# Reshaping a nanobody interface against NinG

The target was the NinG protein from Chryseobacterium, possibly a single domain of it: MITAELRSKYKGRSIESLIDTLQKLVNAKVRKRDSKDGYFICISCDEMKPVQQMNAGHYFAKEFYKSVRFDLDNMHGQCVRCNKYLSANLIPYRSNLLLKIGEHRLRQLEQKAALKNFKFSRDFLIEQIEKYKHEKY

The starting binder was a 119-residue nanobody: EVQLVESGGGLVQPGGSLTLSCAASGSIFPINYMAWYRQAPGKKRELVAGINYAGSTYYMDSVKGRFTISRDNAKNSVYLQMNSLRAEDTAVYYCAAFNRYNIGDLPYWGQGTLVTVSS

The two are predicted to dock like this:
């Protein structure tokens, strides 16, 4: 639950604007978590690549799985080729995701992703934006 | 726990060649990614080349075409063939092994091997 002060801070911002802001914050967290010294390792193809080729790739597609769109367990460093040209390359993504986050967290992610009719409220988006503005990675 | 032992450093003339070796011992799963870093006097340590378990490689721009990283998975060893050496390649070279799935974790480091390129 957010305060009236926080709700007023974001007054006049559209839902789409709040989603965009939150997505940028979460993408930045993923990029920092999954890179080191200017390179990353793609979650799907396992190749070492410069960070300029890194997307914050979703395992459960953001268009269809809104409940996990901003979940850090659903987003990992993924190269442009795997993300854009190989349709997210999901078979190896899942295999590596299981090894990265473990069976328990993956099952929790799958359960969360199965929620039907999830919709973003303004309060949810504002709360998440404030959360990620103050998290350290 | 992973232990890394480098070898192959030394003094070489400009244009010369050296091969660095790094033998890894201990549990390598999930530590399947290995790299060479270097640190010249007064500079930050920098990634030179990396290699994944399947043999896919990455190189910093200044060494492309001159350096080749390779590995022998049966020996848990990684090699750096350095050709056409230049004075700016003078550095302590470190072998590193990474947790593939938590790349932000501290890597395992070797003790380093000195490469000096001087006439």
């Amino acid at each position: 639950m957010i305060t009236a002060e926080l709700r007023s801070k974001y007054k006049g911002r559209s839902i789409e604007s709040l989603i965009d802001t939150l997505q940028k914050l979460v993408n930045a967290k993923v990029r920092k978590r999954d890179s080191k010294d200017g390179y990353f390792i793609c979650i799907s193809c396992d190749e070492m690549k410069p960070v300029q080729q890194m997307n914050a790739g979703h395992y459960f597609a953001k268009e269809f799985y809104k409940s996990v769109r901003f979940d850090l367990d659903n987003m990992h460093g993924q190269c442009v080729r795997c993300n854009k040209y190989l349709s997210a390359n999901l078979i190896p993504y899942r295999s590596n995701l299981l090894l990265k986050i473990g069976e328990h967290r993956l099952r929790q992610l799958e359960q969360k992703a199965a929620l039907k009719n999830f919709k973003f409220s303004r309060d949810f988006l504002i709360e998440q934006i404030e959360k990620y503005k103050h998290e350290k990675y | 726990e992973v232990q890394l032992v480098e070898s192959g450093g030394g003094l070489v003339q400009p244009g010369g060649s050296l091969t660095l070796s790094c033998a890894a011992s201990g549990s390598i799963f999930p530590i399947n990614y290995m790299a060479w870093y270097r640190q010249a006097p007064g500079k930050k340590r920098e990634l030179v080349a990396g290699i994944n378990y399947a043999g896919s490689t990455y190189y910093m721009d200044s060494v492309k075409g001159r350096f080749t990283i390779s590995r022998d998975n049966a020996k848990n060893s990684v090699y750096l063939q350095m050709n056409s050496l230049r004075a700016e390649d003078t550095a302590v070279y470190y072998c590193a092994a990474f947790n593939r799935y938590n790349i932000g974790d501290l890597p395992y480091w070797g003790q380093g091997t000195l490469v000096t390129v001087s006439s």

Numbering runs sequentially along each chain and follows no antibody scheme. Every structure and outcome here was computed, and none was measured.

The site centred on two target strands, Y39–I41 and D46–P50, flanked by the polar D34–G38 stretch and the helical residues N96, L99 and K100. At the start, binder Y33 in CDR1 lay against target I41, D46 and M48, while N52 and Y58 in CDR2 followed the second strand. Framework Y37 and L47 met target D37 and Y39, respectively. In CDR3, R100 formed a salt bridge with target D46, Y101 reached the helix, and I103 rested among target D34, S35, K36, Y39 and I41.

Each mutant was compared with the parent sequence, meaning the best design at that point. All substitutions were in the binder.

## 1. I51F/I103F

I51F/I103F was strongly disfavored by the calculation. In the parent sequence, I51 in CDR2 only grazed target M48, whereas I103 was well surrounded. With both isoleucines enlarged to aromatic rings, no reliable binding mode emerged, and neither substitution could be blamed individually.

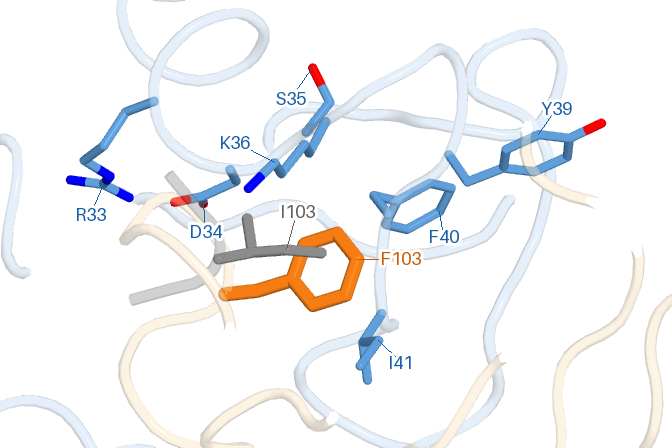
I103F beside target K36, Y39 and I41, with the old side chain gray, the new one orange and target residues blue. Only one of the repeated predictions is pictured each time, with dashes for its possible hydrogen bonds; the discussion ignores those that don't recur across predictions.

## 2. G50V/I103L

Predicted affinity was higher for G50V/I103L. Glycine in CDR2 had hardly reached target M48, but valine contacted both Y39 and M48, plausibly covering hydrophobic surface that had been left open. L103 kept target Y39 and I41 and gave up D34, S35 and K36.

Nearby, binder S56 gained a hydrogen bond to target E47, while binder Y101 lost its contact with target N96. The two substitutions were carried forward together as the new parent sequence.

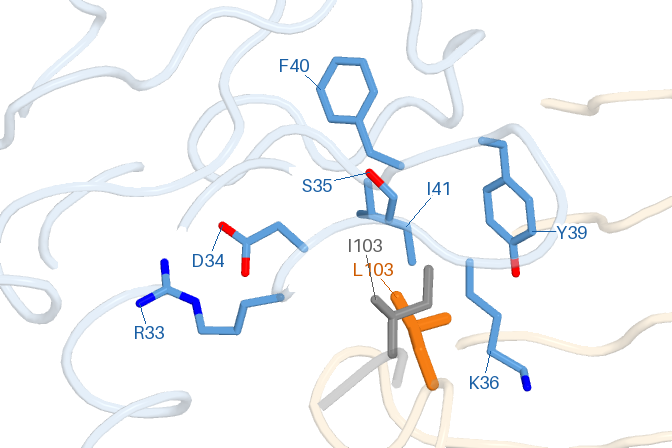
I103L among target D34, S35, K36, Y39 and I41.

## 3. S56Y/G104P

S56Y/G104P was predicted to be very harmful. In CDR2, tyrosine leaned on target E47 without the hydrogen bond that serine had made. In CDR3, G104 had brushed target K36, and proline found no lasting contact. The missing bond or proline's restriction of the loop backbone may have been responsible.

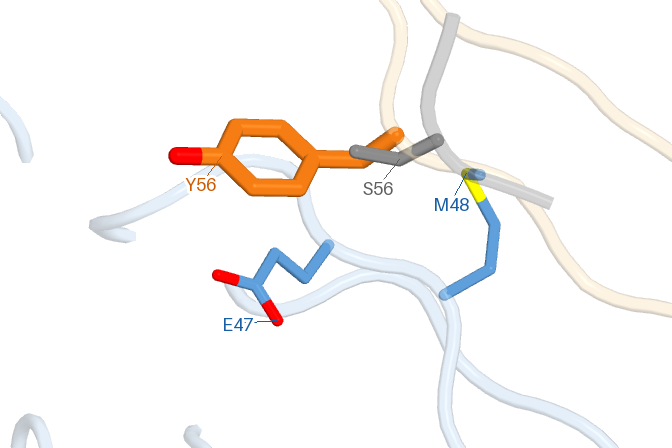
S56Y next to target E47 and M48.

## 4. T57S/R100V

The T57S/R100V mutant had much lower predicted affinity. T57 in CDR2 had been marginal, just reaching target M48. R100 had paired with target D46, donated hydrogen bonds to the I41 and C42 backbone, and lain against I41, I43 and N96. A valine side chain cannot make those polar bonds, but the mutant's placement was too uncertain to show what it offered instead.

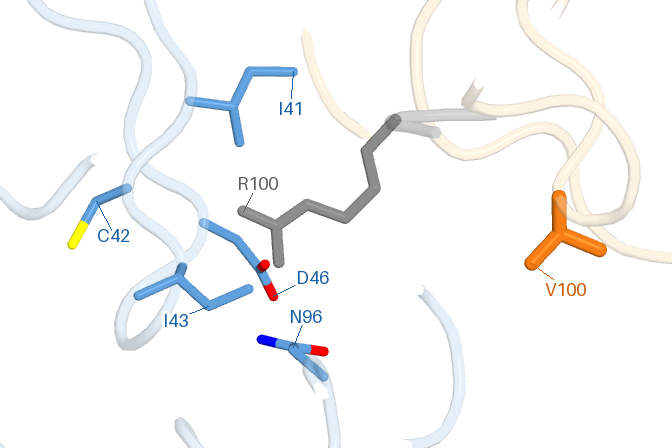
R100V overlaid on the parent pose, near target I41, C42, D46 and N96.

## 5. R100Q/Y101N

The calculation heavily disfavored R100Q/Y101N. Neutral, shorter glutamine lost the salt bridge and backbone bonds, only skimming target I41, C42, I43 and D46. Asparagine scarcely reached target K100, where tyrosine had rested. Binder Y33 gained a hydrogen bond to target D46, but framework Y37 let go of target D37. The polar replacements apparently gave up contacts and supplied little in return.

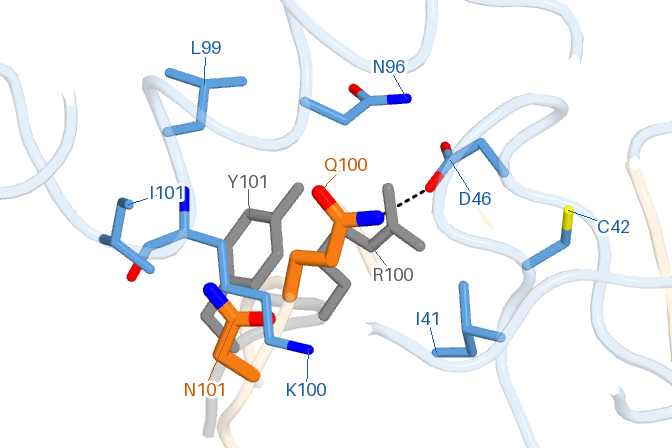
R100Q/Y101N with target I41, D46, L99 and K100.

## 6. Y33N/I51L

Predicted affinity fell sharply with Y33N/I51L. The Y33 ring had spanned target I41 and M48, a nonpolar surface that a small amide would probably cover poorly. I51 had been peripheral, although leucine could have altered the nanobody's own packing. There was no dependable model of the complex to distinguish these effects.

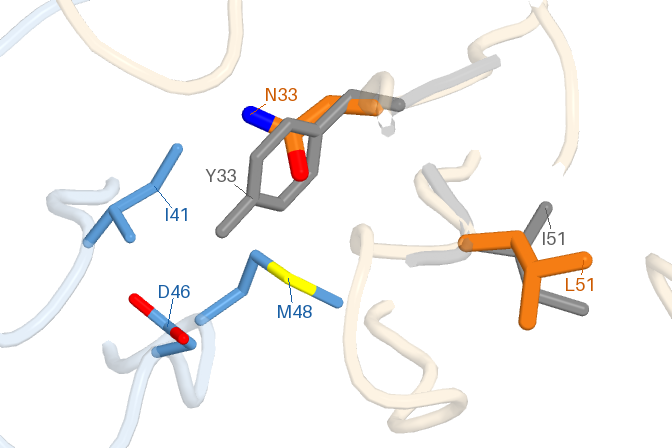
Y33N/I51L overlaid on the parent pose, beside target I41, D46 and M48.

## 7. S56T/L103F

S56T/L103F was strongly disfavored. S56 had hydrogen-bonded to target E47, and L103 had covered target Y39 and I41. Threonine retains a hydroxyl and phenylalanine remains hydrophobic, yet this bulkier pair could not be placed convincingly. The contacts did not explain why.

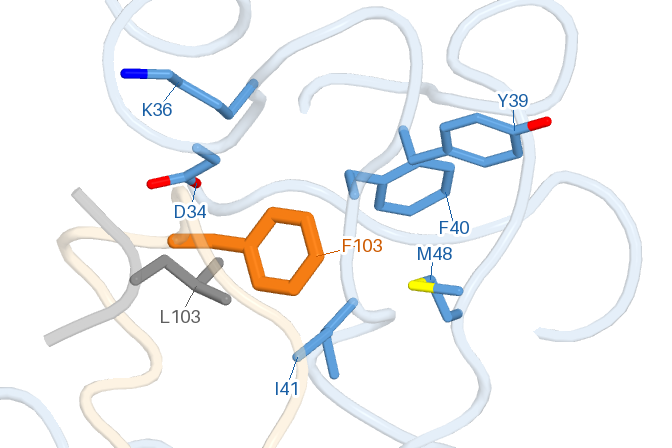
L103F near target K36, Y39, F40 and I41.

## 8. R100G/Y101L

For R100G/Y101L, the predicted effect was very harmful. Glycine removed the whole side chain that had reached target I41, C42 and D46, and may also have loosened CDR3. Leucine replaced the ring lying against target K100. The calculation settled on no clear orientation for this mutant.

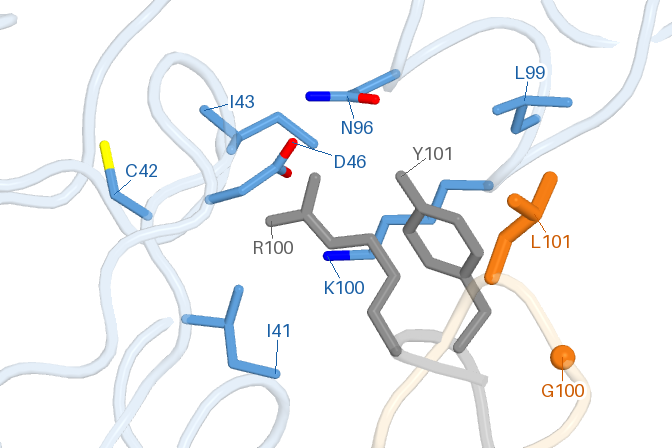
R100G/Y101L overlaid on the parent pose, with target I41, C42, D46 and K100.

## 9. S56A/Y101F

S56A/Y101F gave far lower predicted affinity. Each substitution deleted a hydroxyl, and no trustworthy complex resulted. Serine had bonded to target E47, whereas tyrosine had simply rested against target K100. That made the serine the more obvious suspect, though the pair did not isolate it.

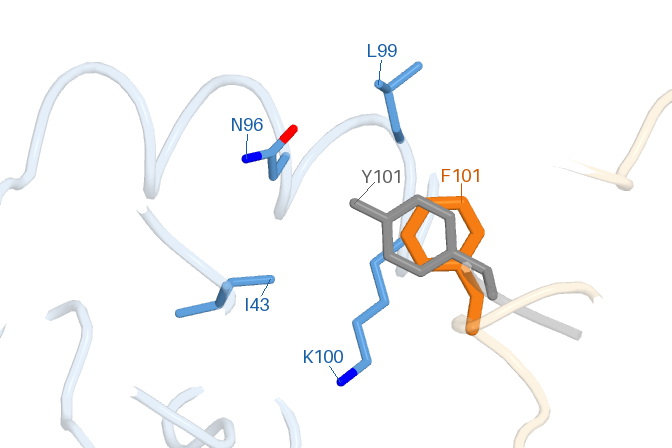
Y101F beside target N96, L99 and K100.

## 10. S56R/F98Y

The calculation strongly disfavored S56R/F98Y. Arginine might seem a good partner for target E47, but it is much longer than the serine that had bonded there. Tyrosine added a hydroxyl to a CDR3 ring at the fringe of target Y39 and I41. The mutant's binding geometry remained unresolved.

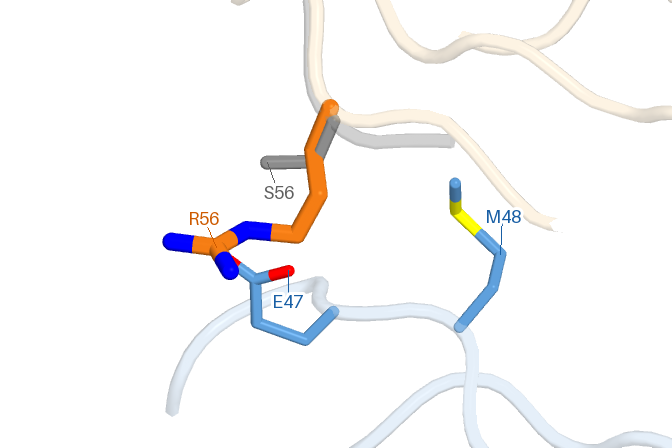
S56R overlaid on the parent pose, near target E47 and M48.

## 11. V50Y/L103Q

V50Y/L103Q was predicted to be severely harmful. V50 had sat against target Y39 and M48, and L103 against target Y39 and I41. No credible pose was found, so crowding by tyrosine and a polar glutamine facing hydrophobic surface were only possible explanations.

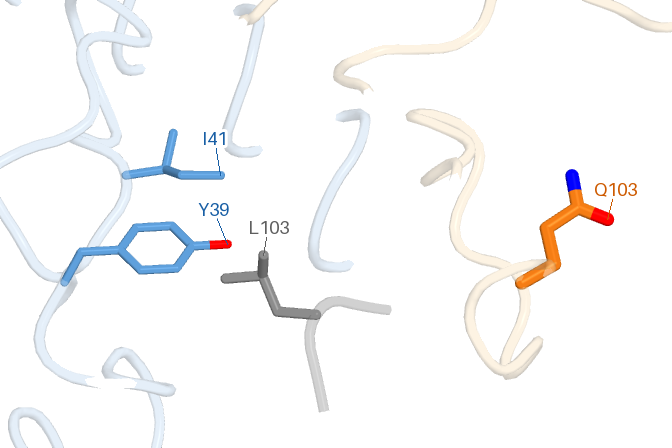
L103Q overlaid on the parent pose, against target Y39 and I41.

## 12. N99T/Y101A

N99T/Y101A was favored by the calculation. Neither residue at CDR3 position 99 held a persistent target contact, and A101 only grazed target L99 and K100, giving up the tyrosine's packing.

The gains appeared elsewhere: binder Y33 and N52 both formed hydrogen bonds to target D46, although Y33 slipped off M48. Trimming CDR3 may have let the nanobody settle differently against the strand. This mutant became the parent sequence.

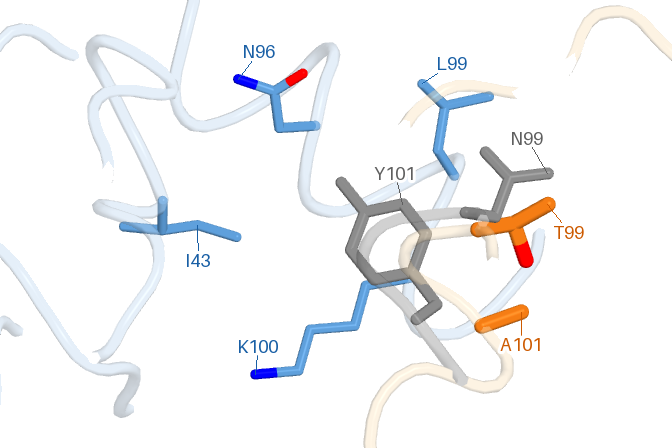
N99T/Y101A with target I43, N96, L99 and K100.

## 13. Y33F/A101W

Predicted affinity was much lower with Y33F/A101W. Phenylalanine lacked the hydroxyl with which Y33 could bond to target D46, and tryptophan put a large ring where alanine had just reached the target helix. Either change could have mattered, and the complex was not modelled reliably.

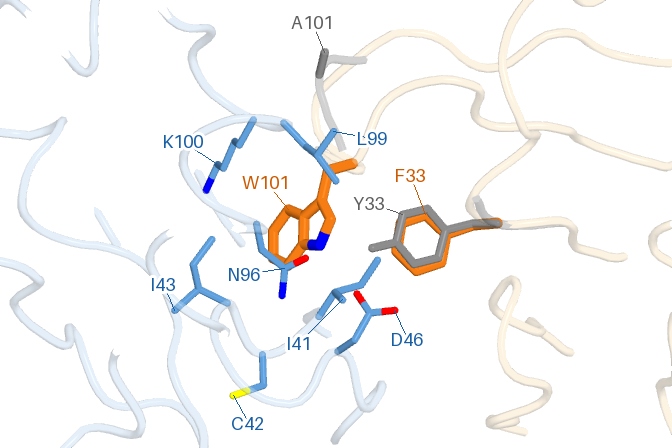
Y33F/A101W overlaid on the parent pose, near target I41, D46, L99 and K100.

## 14. V50G/L106F

V50G/L106F was heavily disfavored. Returning to glycine removed the side chain covering target Y39 and M48, while phenylalanine enlarged the CDR3 leucine that had lain along target K36. Lost hydrophobic cover was a reasonable explanation, although no well-defined pose was available to check it.

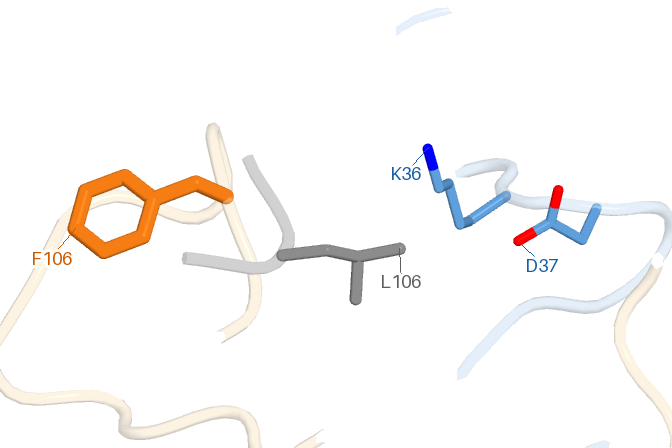
L106F overlaid on the parent pose, beside target K36 and D37.

## 15. Y33D/F98L

The Y33D/F98L pair was predicted to be very harmful. Y33 had contacted target I41 and bonded to D46, so aspartate would both remove the ring and bring like charges together. Leucine replaced a ring only lightly engaged with target Y39 and I41. With the mutant's placement uncertain, repulsion remained an inference.

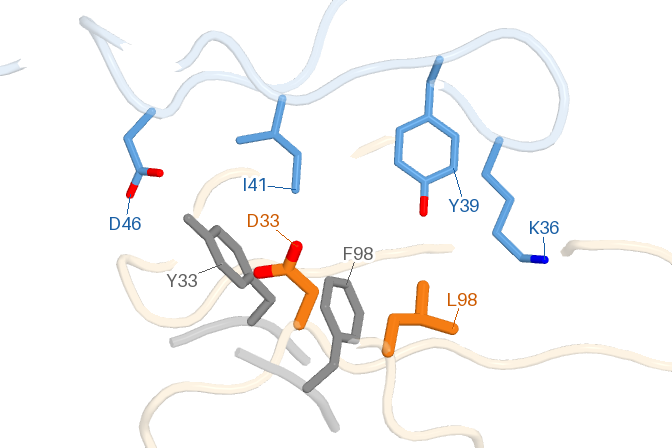
Y33D/F98L with target K36, Y39, I41 and D46.

## 16. V50I/Y58F

V50I/Y58F lowered predicted affinity. Both CDR2 positions kept their partners: target Y39 and M48 for I50, and target Y39, M48, K49 and P50 for F58. However, binder Y33 shifted its packing from target D46 to M48, binder N52 lost a hydrogen bond to D46, and binder L106 left target K36. The added carbon or missing hydroxyl may have nudged the wider interface.

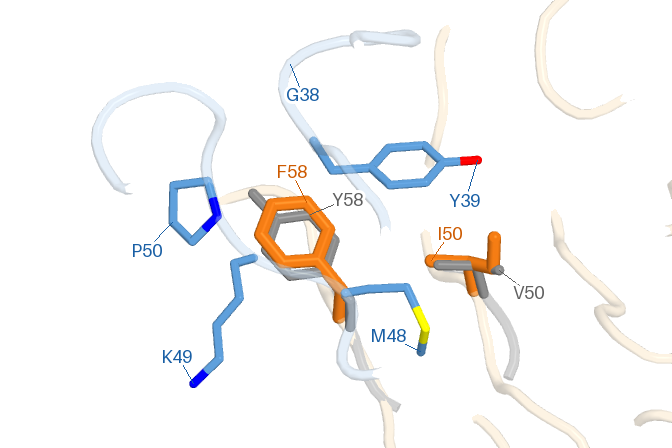
V50I/Y58F against target Y39, M48, K49 and P50.

## 17. R100I/L103F

R100I/L103F was predicted to be helpful. Isoleucine gave up the salt bridge to target D46 and the hydrogen bond to the C42 backbone, lying instead against target I41 and K100. Leucine had by now contacted only target I41, whereas F103 spread across S35, K36, Y39, F40 and I41. Binder Y33 also regained target M48, while N52 lost a bond to target D46.

Broader packing apparently outweighed the lost polar bonds. F103 had appeared in the disfavored mutants 1 and 7, so its value may have depended on its neighbours or been masked by the accompanying substitutions. Both changes entered the parent sequence.

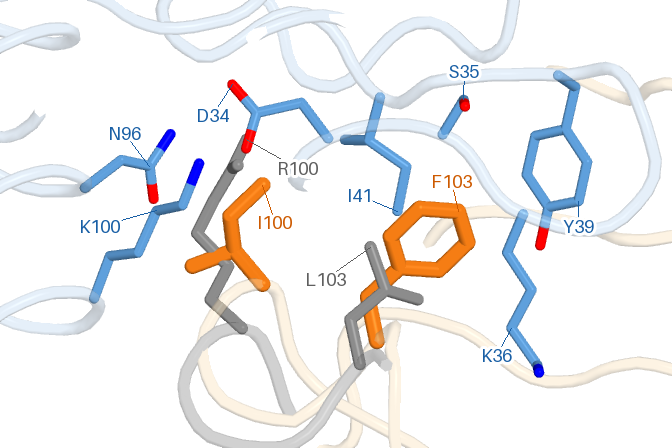
R100I/L103F among target S35, K36, Y39, I41 and K100.

## 18. V50G/L106G

With V50G/L106G, predicted affinity was far lower. G50 no longer held target Y39 or M48, and G106 scarcely reached target K36. The hydrogen bonds from binder Y33 to target D46 and from binder Y37 to target D37 also disappeared. New ones, from binder N32 to target N96 and binder N52 to the target C45 backbone, evidently did not compensate.

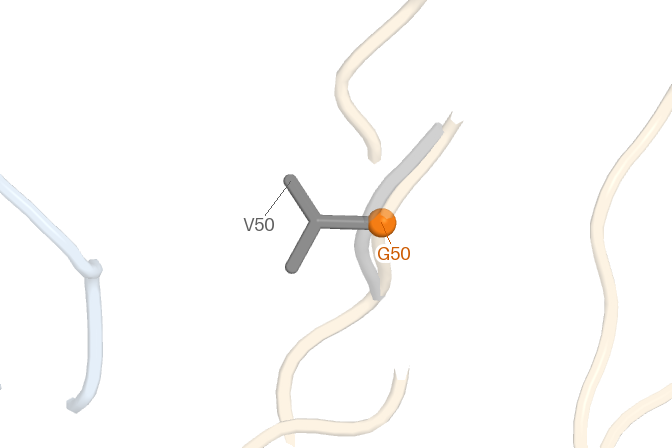
V50G with the parent binder overlaid on the mutant pose, and no target residue near enough to be drawn.

## What the predictions favor

Mutant 17 was the best design overall, with much higher predicted affinity than the start and a confidently modelled interface. It carried G50V/N99T/R100I/Y101A/I103F.

Its sequence was: EVQLVESGGGLVQPGGSLTLSCAASGSIFPINYMAWYRQAPGKKRELVAVINYAGSTYYMDSVKGRFTISRDNAKNSVYLQMNSLRAEDTAVYYCAAFTIANFGDLPYWGQGTLVTVSS

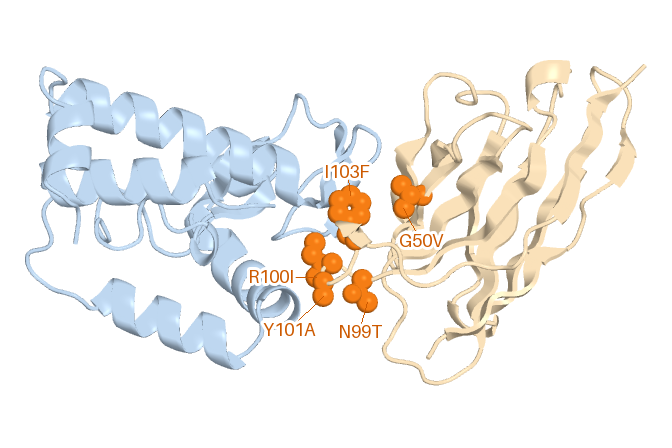
The final complex, with the target pale blue, the binder pale orange and side chains that differ from the start as orange spheres.

The predictions favor hydrophobic cover over target Y39, I41 and M48. In this nanobody it came from tyrosines at 33 and 58, framework L47, a compact valine at 50, and I100 paired with F103, with L106 alongside on target K36. Around that patch, they favor neutral hydrogen-bond donors facing the target's acidic residues: Y33 to D46, N52 to the D46 backbone, Y37 to D37 and S56 to E47. Alanine sufficed at binder position 101 alongside T99, and the salt bridge from position 100 was dispensable when packing grew in its place.

Mutants were disfavored when they replaced binder Y33 or S56, shrank or enlarged V50, changed L106, or put glutamine at 103. Those with glycine, valine or glutamine at 100 also fared poorly. These are the changes to avoid on present evidence, bearing in mind that every substitution was tested as part of a pair.